# Tuning a nanobody against L-rhamnose mutarotase

The target is L-rhamnose mutarotase from Oceanobacillus iheyensis, an enzyme that interconverts the α and β forms of L-rhamnose.

Target sequence: MKRKGFIMTVYPDKHDEYEKRHNEIWPEMVAELKKHGAHNYSIFLDKQTNQLFGYIEIEDEEKWSKMAETSINQKWWKFMKPVMKTNSDDSPVSTDLTEVFHMD

Starting nanobody, 121 residues: QVQLVESGGGMVQPGGSLRLSCAASGFSFKKHGSSWVRRAPGKGPEWVSYIFSDGDFRDYADSVKGRFTISRDNAKNTLYLQMNSLKPEDTALYYCARVSLSKNRPLELIWGQGTQVTVSS

Predicted starting complex, target first:
Amino acid sequence: MKRKGFIMTVYPDKHDEYEKRHNEIWPEMVAELKKHGAHNYSIFLDKQTNQLFGYIEIEDEEKWSKMAETSINQKWWKFMKPVMKTNSDDSPVSTDLTEVFHMD
Amino acid sequence: QVQLVESGGGMVQPGGSLRLSCAASGFSFKKHGSSWVRRAPGKGPEWVSYIFSDGDFRDYADSVKGRFTISRDNAKNTLYLQMNSLKPEDTALYYCARVSLSKNRPLELIWGQGTQVTVSS
Repeated sequence: MKRKGFIMTVYPDKHDEYEKRHNEIWPEMVAELKKHGAHNYSIFLDKQTNQLFGYIEIEDEEKWSKMAETSINQKWWKFMKPVMKTNSDDSPVSTDLTEVFHMD
Repeated sequence: QVQLVESGGGMVQPGGSLRLSCAASGFSFKKHGSSWVRRAPGKGPEWVSYIFSDGDFRDYADSVKGRFTISRDNAKNTLYLQMNSLKPEDTALYYCARVSLSKNRPLELIWGQGTQVTVSS
């Protein structure tokens, strides 16, 4: 498995709605994530900075890279657009992080 | 024990109507959104409809929009799918599905056994 860390940004007044939409995550979205090899996906919110810290483990980078092309993922991106910063293609504005330490 | 049980399927002629039910037990139904999914013979699963736990958001596949209506009764822990103007293409095994969100445990998909809908002359 490969480990990935990244930062996204939620709007300052949308913290609760961001959390609600993830608590109401679509069963089809969960199925698609699993199909594309996602495991141990966590998102942490820093309420002072509005930063969202994502952590995910993936089985294979090529398999995972196709997740963005799925219709359910693009539908999810449009659905989340009102609560977070997004690019022109509706993908979340995201900064990849470098892993500097790991312990089992 | 967490369980989802679908019912209300059957054989109906084109243009007919059916109302599917999904009874939930062993968990708090009102805390989670739910979907209807169908599987036609020889095909993979197809998403049909989704509803939030509070009913504030509903969505439908284009193939059923205007003909099917999703609803829920949280007091009865039951999800519904009203199917009108049924077509032979709607023939499938229909499941309800939801996600189980638990503290400190992996996210889990929960499915019912399904109820058969057959639309034919």

Numbering is sequential along each chain and follows no antibody scheme. The site is mostly helical. On the target, Ile25, Trp26, Pro27, Val30, Ala31 and Phe79 offer nonpolar surface among the charges of Lys20, Arg21, Glu24, Glu28, Lys34 and Lys75. The nanobody meets it with three binding loops, CDR1 to CDR3, and framework residue Trp47.

Every mutation is in the binder, and each mutant is built on and compared with the reference, the best design so far. All structures and effects described here are computed predictions about the interface, not measurements.

## The nonpolar surface and its charged borders

Phe57Tyr/Leu101Asn/Leu109Ile is assessed first, and its predicted binding is far stronger than that of the starting design. Tyr57 keeps the contact with target Phe79 and adds one with Trp26. Asn101 gives up leucine's packing against target Asn23, while Ile109 covers the same target residues as before: Pro27, Val30 and Ala31. Broader aromatic packing may explain the gain, although no mutation is isolated. This mutant becomes the reference.

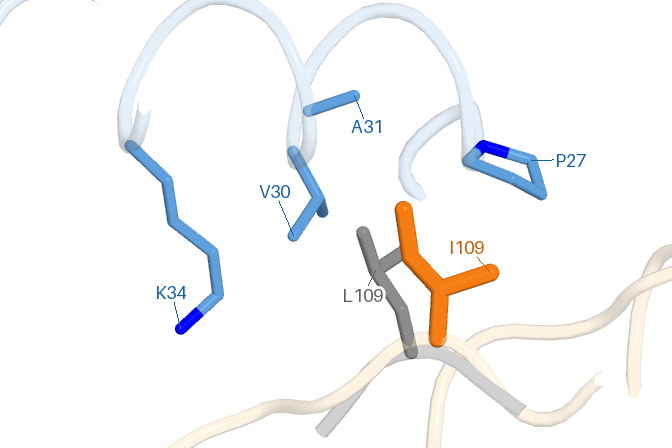
Leu109Ile beside target Pro27, Val30, Ala31 and Lys34, with the old side chain gray, the new one orange and target residues blue. Throughout, dashed lines are the polar contacts of just the one model drawn; the text goes by what most predictions agree on, which may be fewer bonds.

Tyr50Arg/Phe52Trp/Tyr57Ile is classed as greatly reducing predicted affinity. Arg50 forms a salt bridge with target Glu28, but loses tyrosine's hydrogen bond to the Glu24 backbone and its Pro27 contact, and sits near the like charge of Lys75. Trp52 trades target Lys20 for Arg21, and Ile57 only grazes target Phe79. Binder Gly33 and Ser53 also lose their backbone hydrogen bonds to target Glu24. One new salt bridge seems poor compensation.

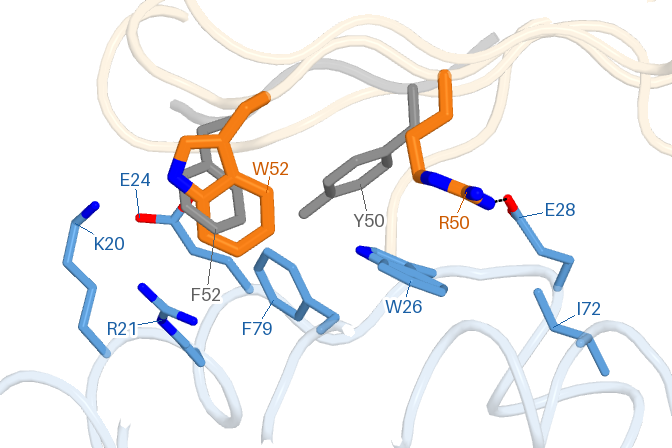
Phe52Trp and Tyr50Arg among target Lys20, Arg21, Glu24, Trp26, Glu28 and Phe79.

As a variant of the reference, Tyr50Arg/Asp59Tyr/Val99Phe is predicted to be a weaker binder. Arg50 again exchanges the hydrogen bond to target Glu24 for a salt bridge with Glu28. Tyr59 forfeits aspartate's salt bridge with target Lys75, and Phe99 reaches only target Pro27, where valine also met Ile25 and Val30. A larger side chain does not necessarily cover more of the target.

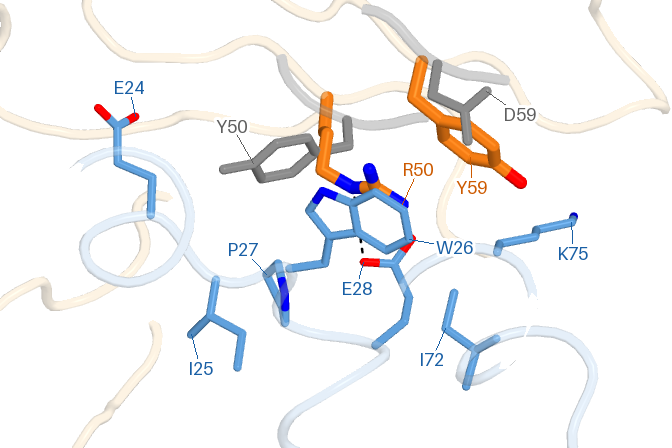
Tyr50Arg and Asp59Tyr with target Glu24, Trp26, Pro27, Glu28 and Lys75.

If Ser28Thr/Phe52Met/Asp56Ser is introduced, the prediction is a slight impairment of binding. Met52 retains target Lys20 and Phe79 but loses the ring's contact with Glu24. Ser56 removes a negative charge that lay at the fringe of target Lys20, and binder position 28 has no lasting contact either way. Either small loss could account for the result.

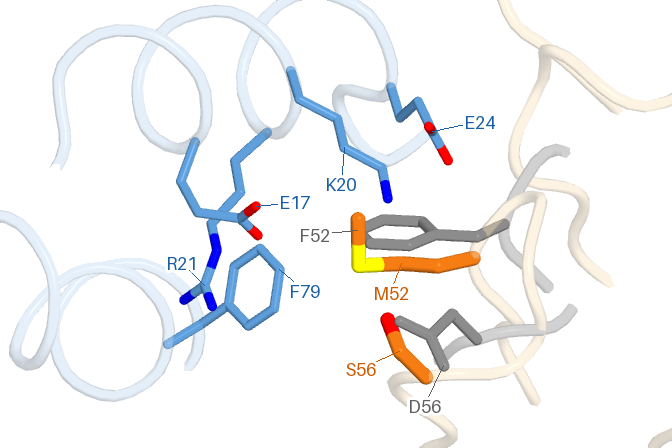
Phe52Met and Asp56Ser near target Lys20, Glu24 and Phe79.

Set against the reference, His32Arg/Ser35Arg/Ser53Gln is expected to bind far more weakly. The complex cannot be modelled reliably, so only the old contacts offer clues. Binder Ser35 rested against target Pro27, and binder Ser53 hydrogen-bonded to target Glu24 through both backbone and side chain. Longer residues may not fit where these serines sit.

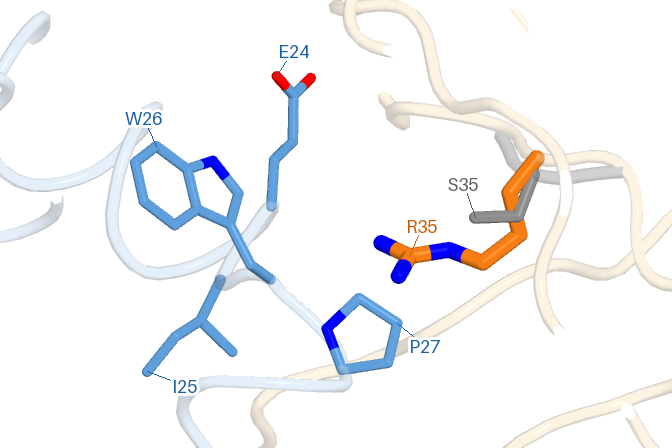
Ser35Arg near target Glu24, Ile25, Trp26 and Pro27, with the old binder laid onto the new pose.

For Tyr57Leu/Asn101Leu/Ser102Gly, modelled binding is much weaker than that of the reference. Leu57 holds target Phe79 but lets go of Trp26, and binder Gly33 loses its hydrogen bond to target Glu24. Leu101 regains target Asn23, apparently too little to compensate. Binder position 102 stays out of steady contact, though glycine could loosen the loop.

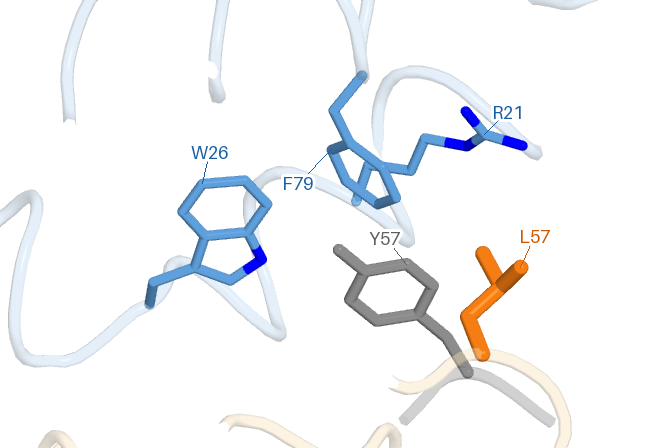
Tyr57Leu with target Arg21, Trp26 and Phe79.

## CDR2 at target Phe79, CDR3 at target Lys34

Phe52Met/Arg58Ile/Leu107Pro is classed as enhancing predicted affinity, and it becomes the reference. Met52 again keeps target Lys20 and Phe79 without Glu24, and Ile58, like the arginine it replaces, has no steady partner. Pro107 gives up target Val30 but preserves a backbone hydrogen bond to Lys34, while binder Asp59 adds packing against target Lys75. Proline restricts the backbone and may hold CDR3 in a useful shape, but the contacts alone do not explain the gain.

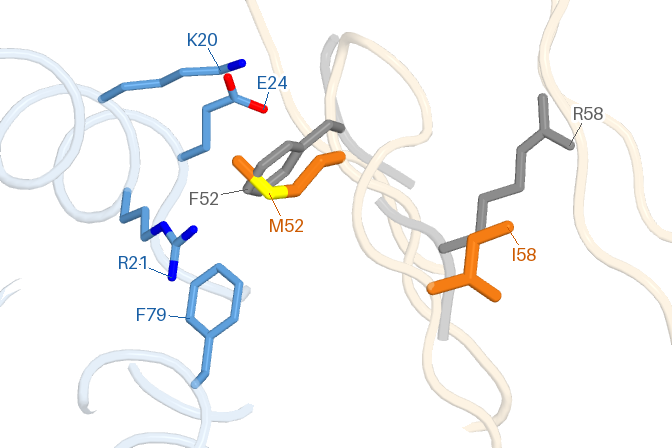
Phe52Met and Arg58Ile with target Lys20, Arg21, Glu24 and Phe79.

Built on this reference, Met52Phe/Tyr57Phe/Asn101Leu is predicted to be about as effective a binder. Phe52 adds target Arg21 and Glu24, Phe57 still spans target Trp26 and Phe79, and Leu101 only brushes the surface. Small losses elsewhere, including binder Val99's contact with target Ile25, may offset the additions. The Tyr57 hydroxyl appears dispensable in this combination. The reference is unchanged.

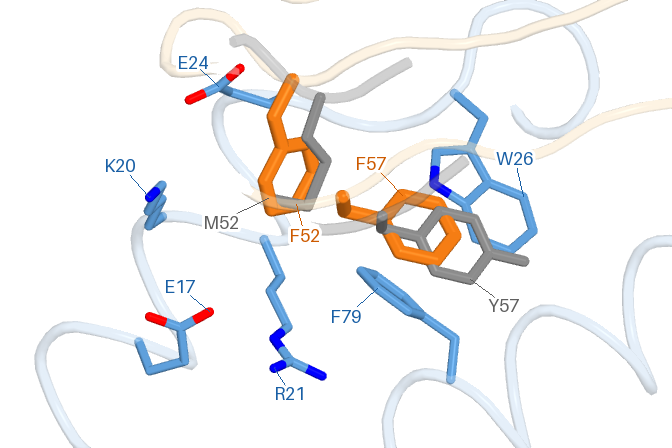
Met52Phe and Tyr57Phe among target Lys20, Arg21, Glu24, Trp26 and Phe79.

With Tyr57Leu/Asn101Leu/Ile109Leu introduced, the computed verdict is a large impairment. This time Leu57 touches both target Trp26 and Phe79, so simply reaching them may not replace a flat ring. Leu101 settles against target Asn23 and Ile25, but Leu109 loses target Ala31. The bond from binder Gly33 to target Glu24 disappears, and binder Asp56 and Lys65 approach like charges, suggesting a shifted fit.

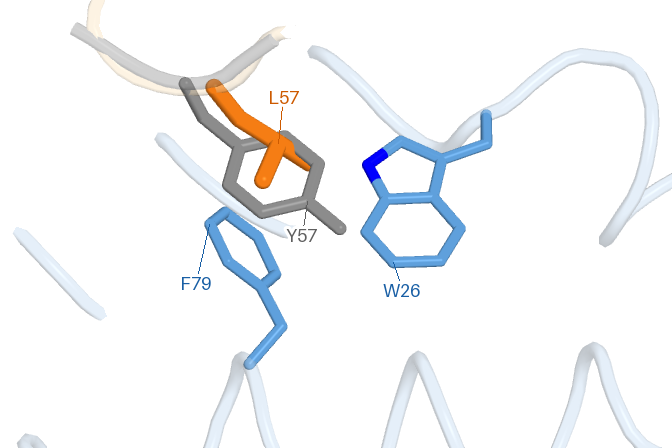
Tyr57Leu beside target Trp26 and Phe79.

Between Met52Arg/Tyr57Phe/Pro107Leu and the reference, the mutant is predicted to bind more weakly. Arg52 gains a salt bridge with target Glu17, but abandons methionine's packing and brings positive charge close to target Lys20 and Arg21. Phe57 and Leu107 preserve their predecessors' contacts, while binder Gly33 loses its bond to target Glu24. Repulsion is a plausible cause, as is removing the proline.

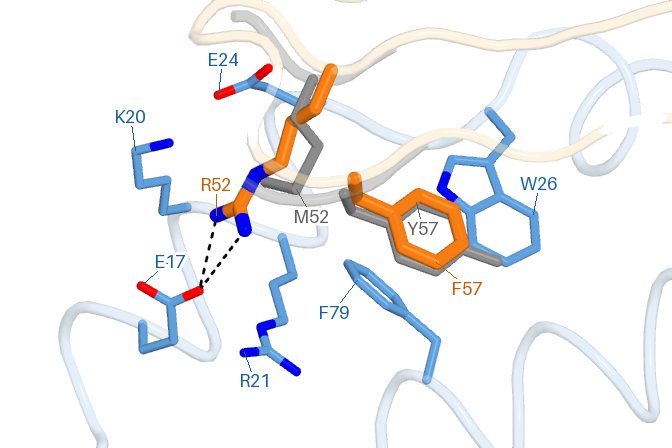
Met52Arg and Tyr57Phe with target Glu17, Lys20, Arg21, Trp26 and Phe79.

Met52Phe/Tyr57Phe/Pro107Leu is assessed next, and its computed binding is weaker than that of the reference. Phe52 adds target Arg21 and Glu24, and the other two positions keep their partners, so the contacts say little. The roughly neutral Met52Phe/Tyr57Phe/Asn101Leu had the same two phenylalanines but retained Pro107. That points toward a benefit from proline, although the two mutants also differ at position 101.

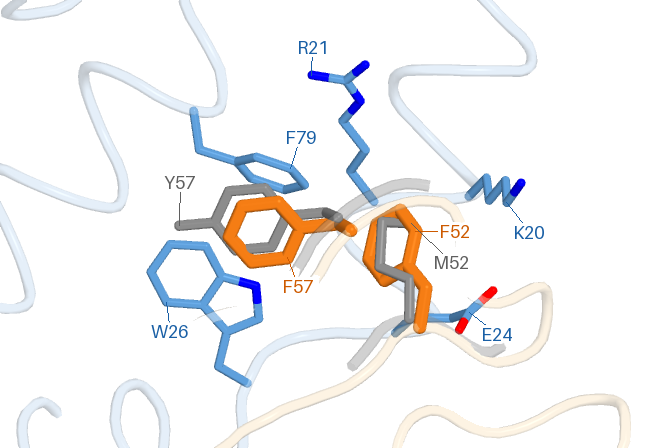
Met52Phe and Tyr57Phe beside target Lys20, Arg21, Glu24, Trp26 and Phe79.

Met52Phe/Tyr57Leu/Ser100Arg is classed as sharply lowering predicted affinity. Phe52 makes its broader set of contacts, but Leu57 loses target Trp26, and binder position 100 has no steady partner before or after. Binder Ser35 also slips off target Pro27. Since Phe52 has been tolerated before, the missing ring at position 57 is the likeliest cause.

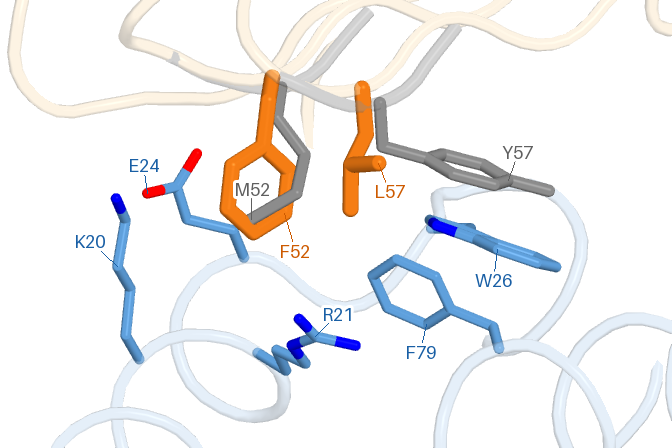
Met52Phe and Tyr57Leu with target Lys20, Arg21, Glu24, Trp26 and Phe79.

## The loops around target Glu24 and Pro27

As a variant of the reference, Lys31Tyr/Ser35Leu/Arg98Trp is expected to be a far weaker binder. Tyr31 skims target Glu24 as lysine did, Leu35 still meets target Pro27, and Trp98 loses arginine's marginal contact with that proline. Elsewhere, binder Trp47, Asp59 and Val99 lose packing against target Glu28, Lys75 and Ile25, respectively. The added bulk may disturb how neighboring residues sit.

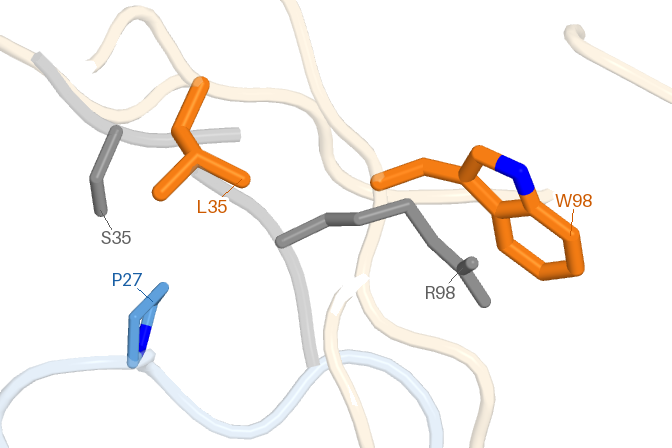
Ser35Leu and Arg98Trp around target Pro27.

If Ser35Trp/Tyr57Val/Pro107Glu is introduced, predicted binding is severely impaired. No trustworthy arrangement of the complex emerges. The mutations enlarge the small residue facing target Pro27, remove the ring against target Trp26 and Phe79, and replace the proline bonded to target Lys34. Any of these could contribute.

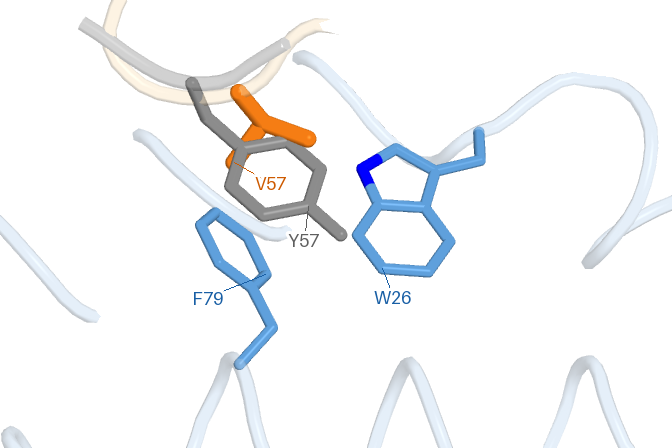
Tyr57Val with target Trp26 and Phe79.

Compared with the reference, Met52Tyr/Ser100Tyr/Glu108Arg is modelled as binding far more weakly. Its placement is also too uncertain to read contacts from. Previously, binder Met52 lay against target Lys20 and Phe79, binder Ser100 had no steady partner, and binder Glu108 grazed target Lys34. Reversing the charge near that lysine may be unfavorable, but the cause is unresolved.

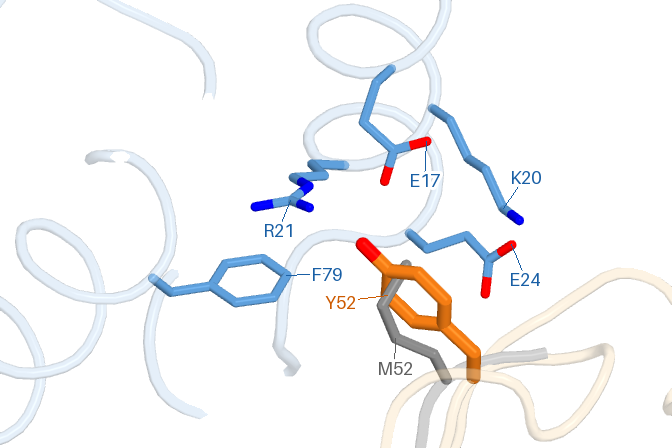
Met52Tyr among target Glu17, Lys20, Arg21, Glu24 and Phe79.

For His32Ser/Ser34Met/Ser102Glu, predicted binding is slightly stronger than that of the reference, and the mutations are kept. Ser32 only skims target Glu24, as histidine did, and binder positions 34 and 102 have no steady target contact before or after. Binder Ile109 regains target Val30, so the small benefit may be indirect, perhaps through loop shape.

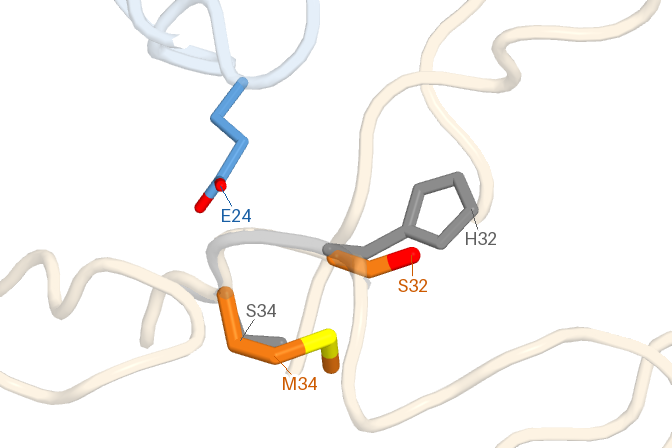
His32Ser and Ser34Met with target Glu24.

## The whole interface

That mutant is the best design overall, with far stronger predicted binding than the start. It carries His32Ser/Ser34Met/Phe52Met/Phe57Tyr/Arg58Ile/Leu101Asn/Ser102Glu/Leu107Pro/Leu109Ile, and its interface is modelled with confidence.

Final sequence: QVQLVESGGGMVQPGGSLRLSCAASGFSFKKSGMSWVRRAPGKGPEWVSYIMSDGDYIDYADSVKGRFTISRDNAKNTLYLQMNSLKPEDTALYYCARVSNEKNRPPEIIWGQGTQVTVSS

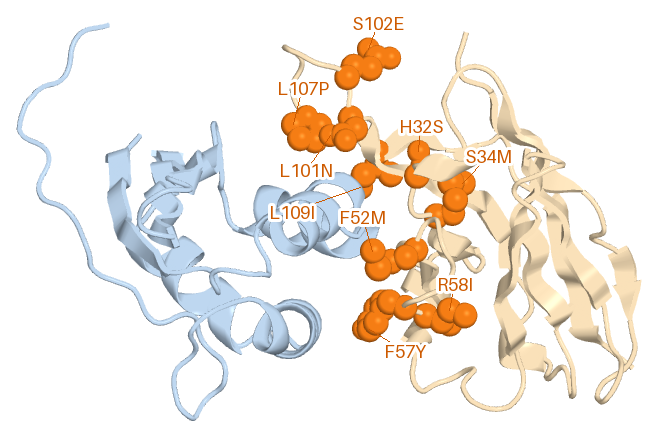
The final complex, with the target pale blue, the binder pale orange and side chains that differ from the start as orange spheres.

The predictions favor a binder that holds target Glu24 through hydrogen bonds from binder Gly33, Tyr50 and Ser53. Around this center, binder Asp54 and Asp59 pair with target Lys20 and Lys75, and in the final design binder Asn101 bonds to the backbone of target Asn23. Binder Trp47, Val99 and Ile109 supply nonpolar packing around target Pro27.

They also favor an aromatic ring at binder position 57, across target Trp26 and Phe79, along with methionine or phenylalanine at binder position 52, a small serine at 35 and probably proline at 107.

The changes to avoid in the binder are aliphatic residues at 57, bulky ones at 35, arginine at 50 or 52, and anything that breaks the hydrogen bonds to target Glu24. Because each mutant combines several mutations, these preferences are inferences from recurring patterns in the predictions.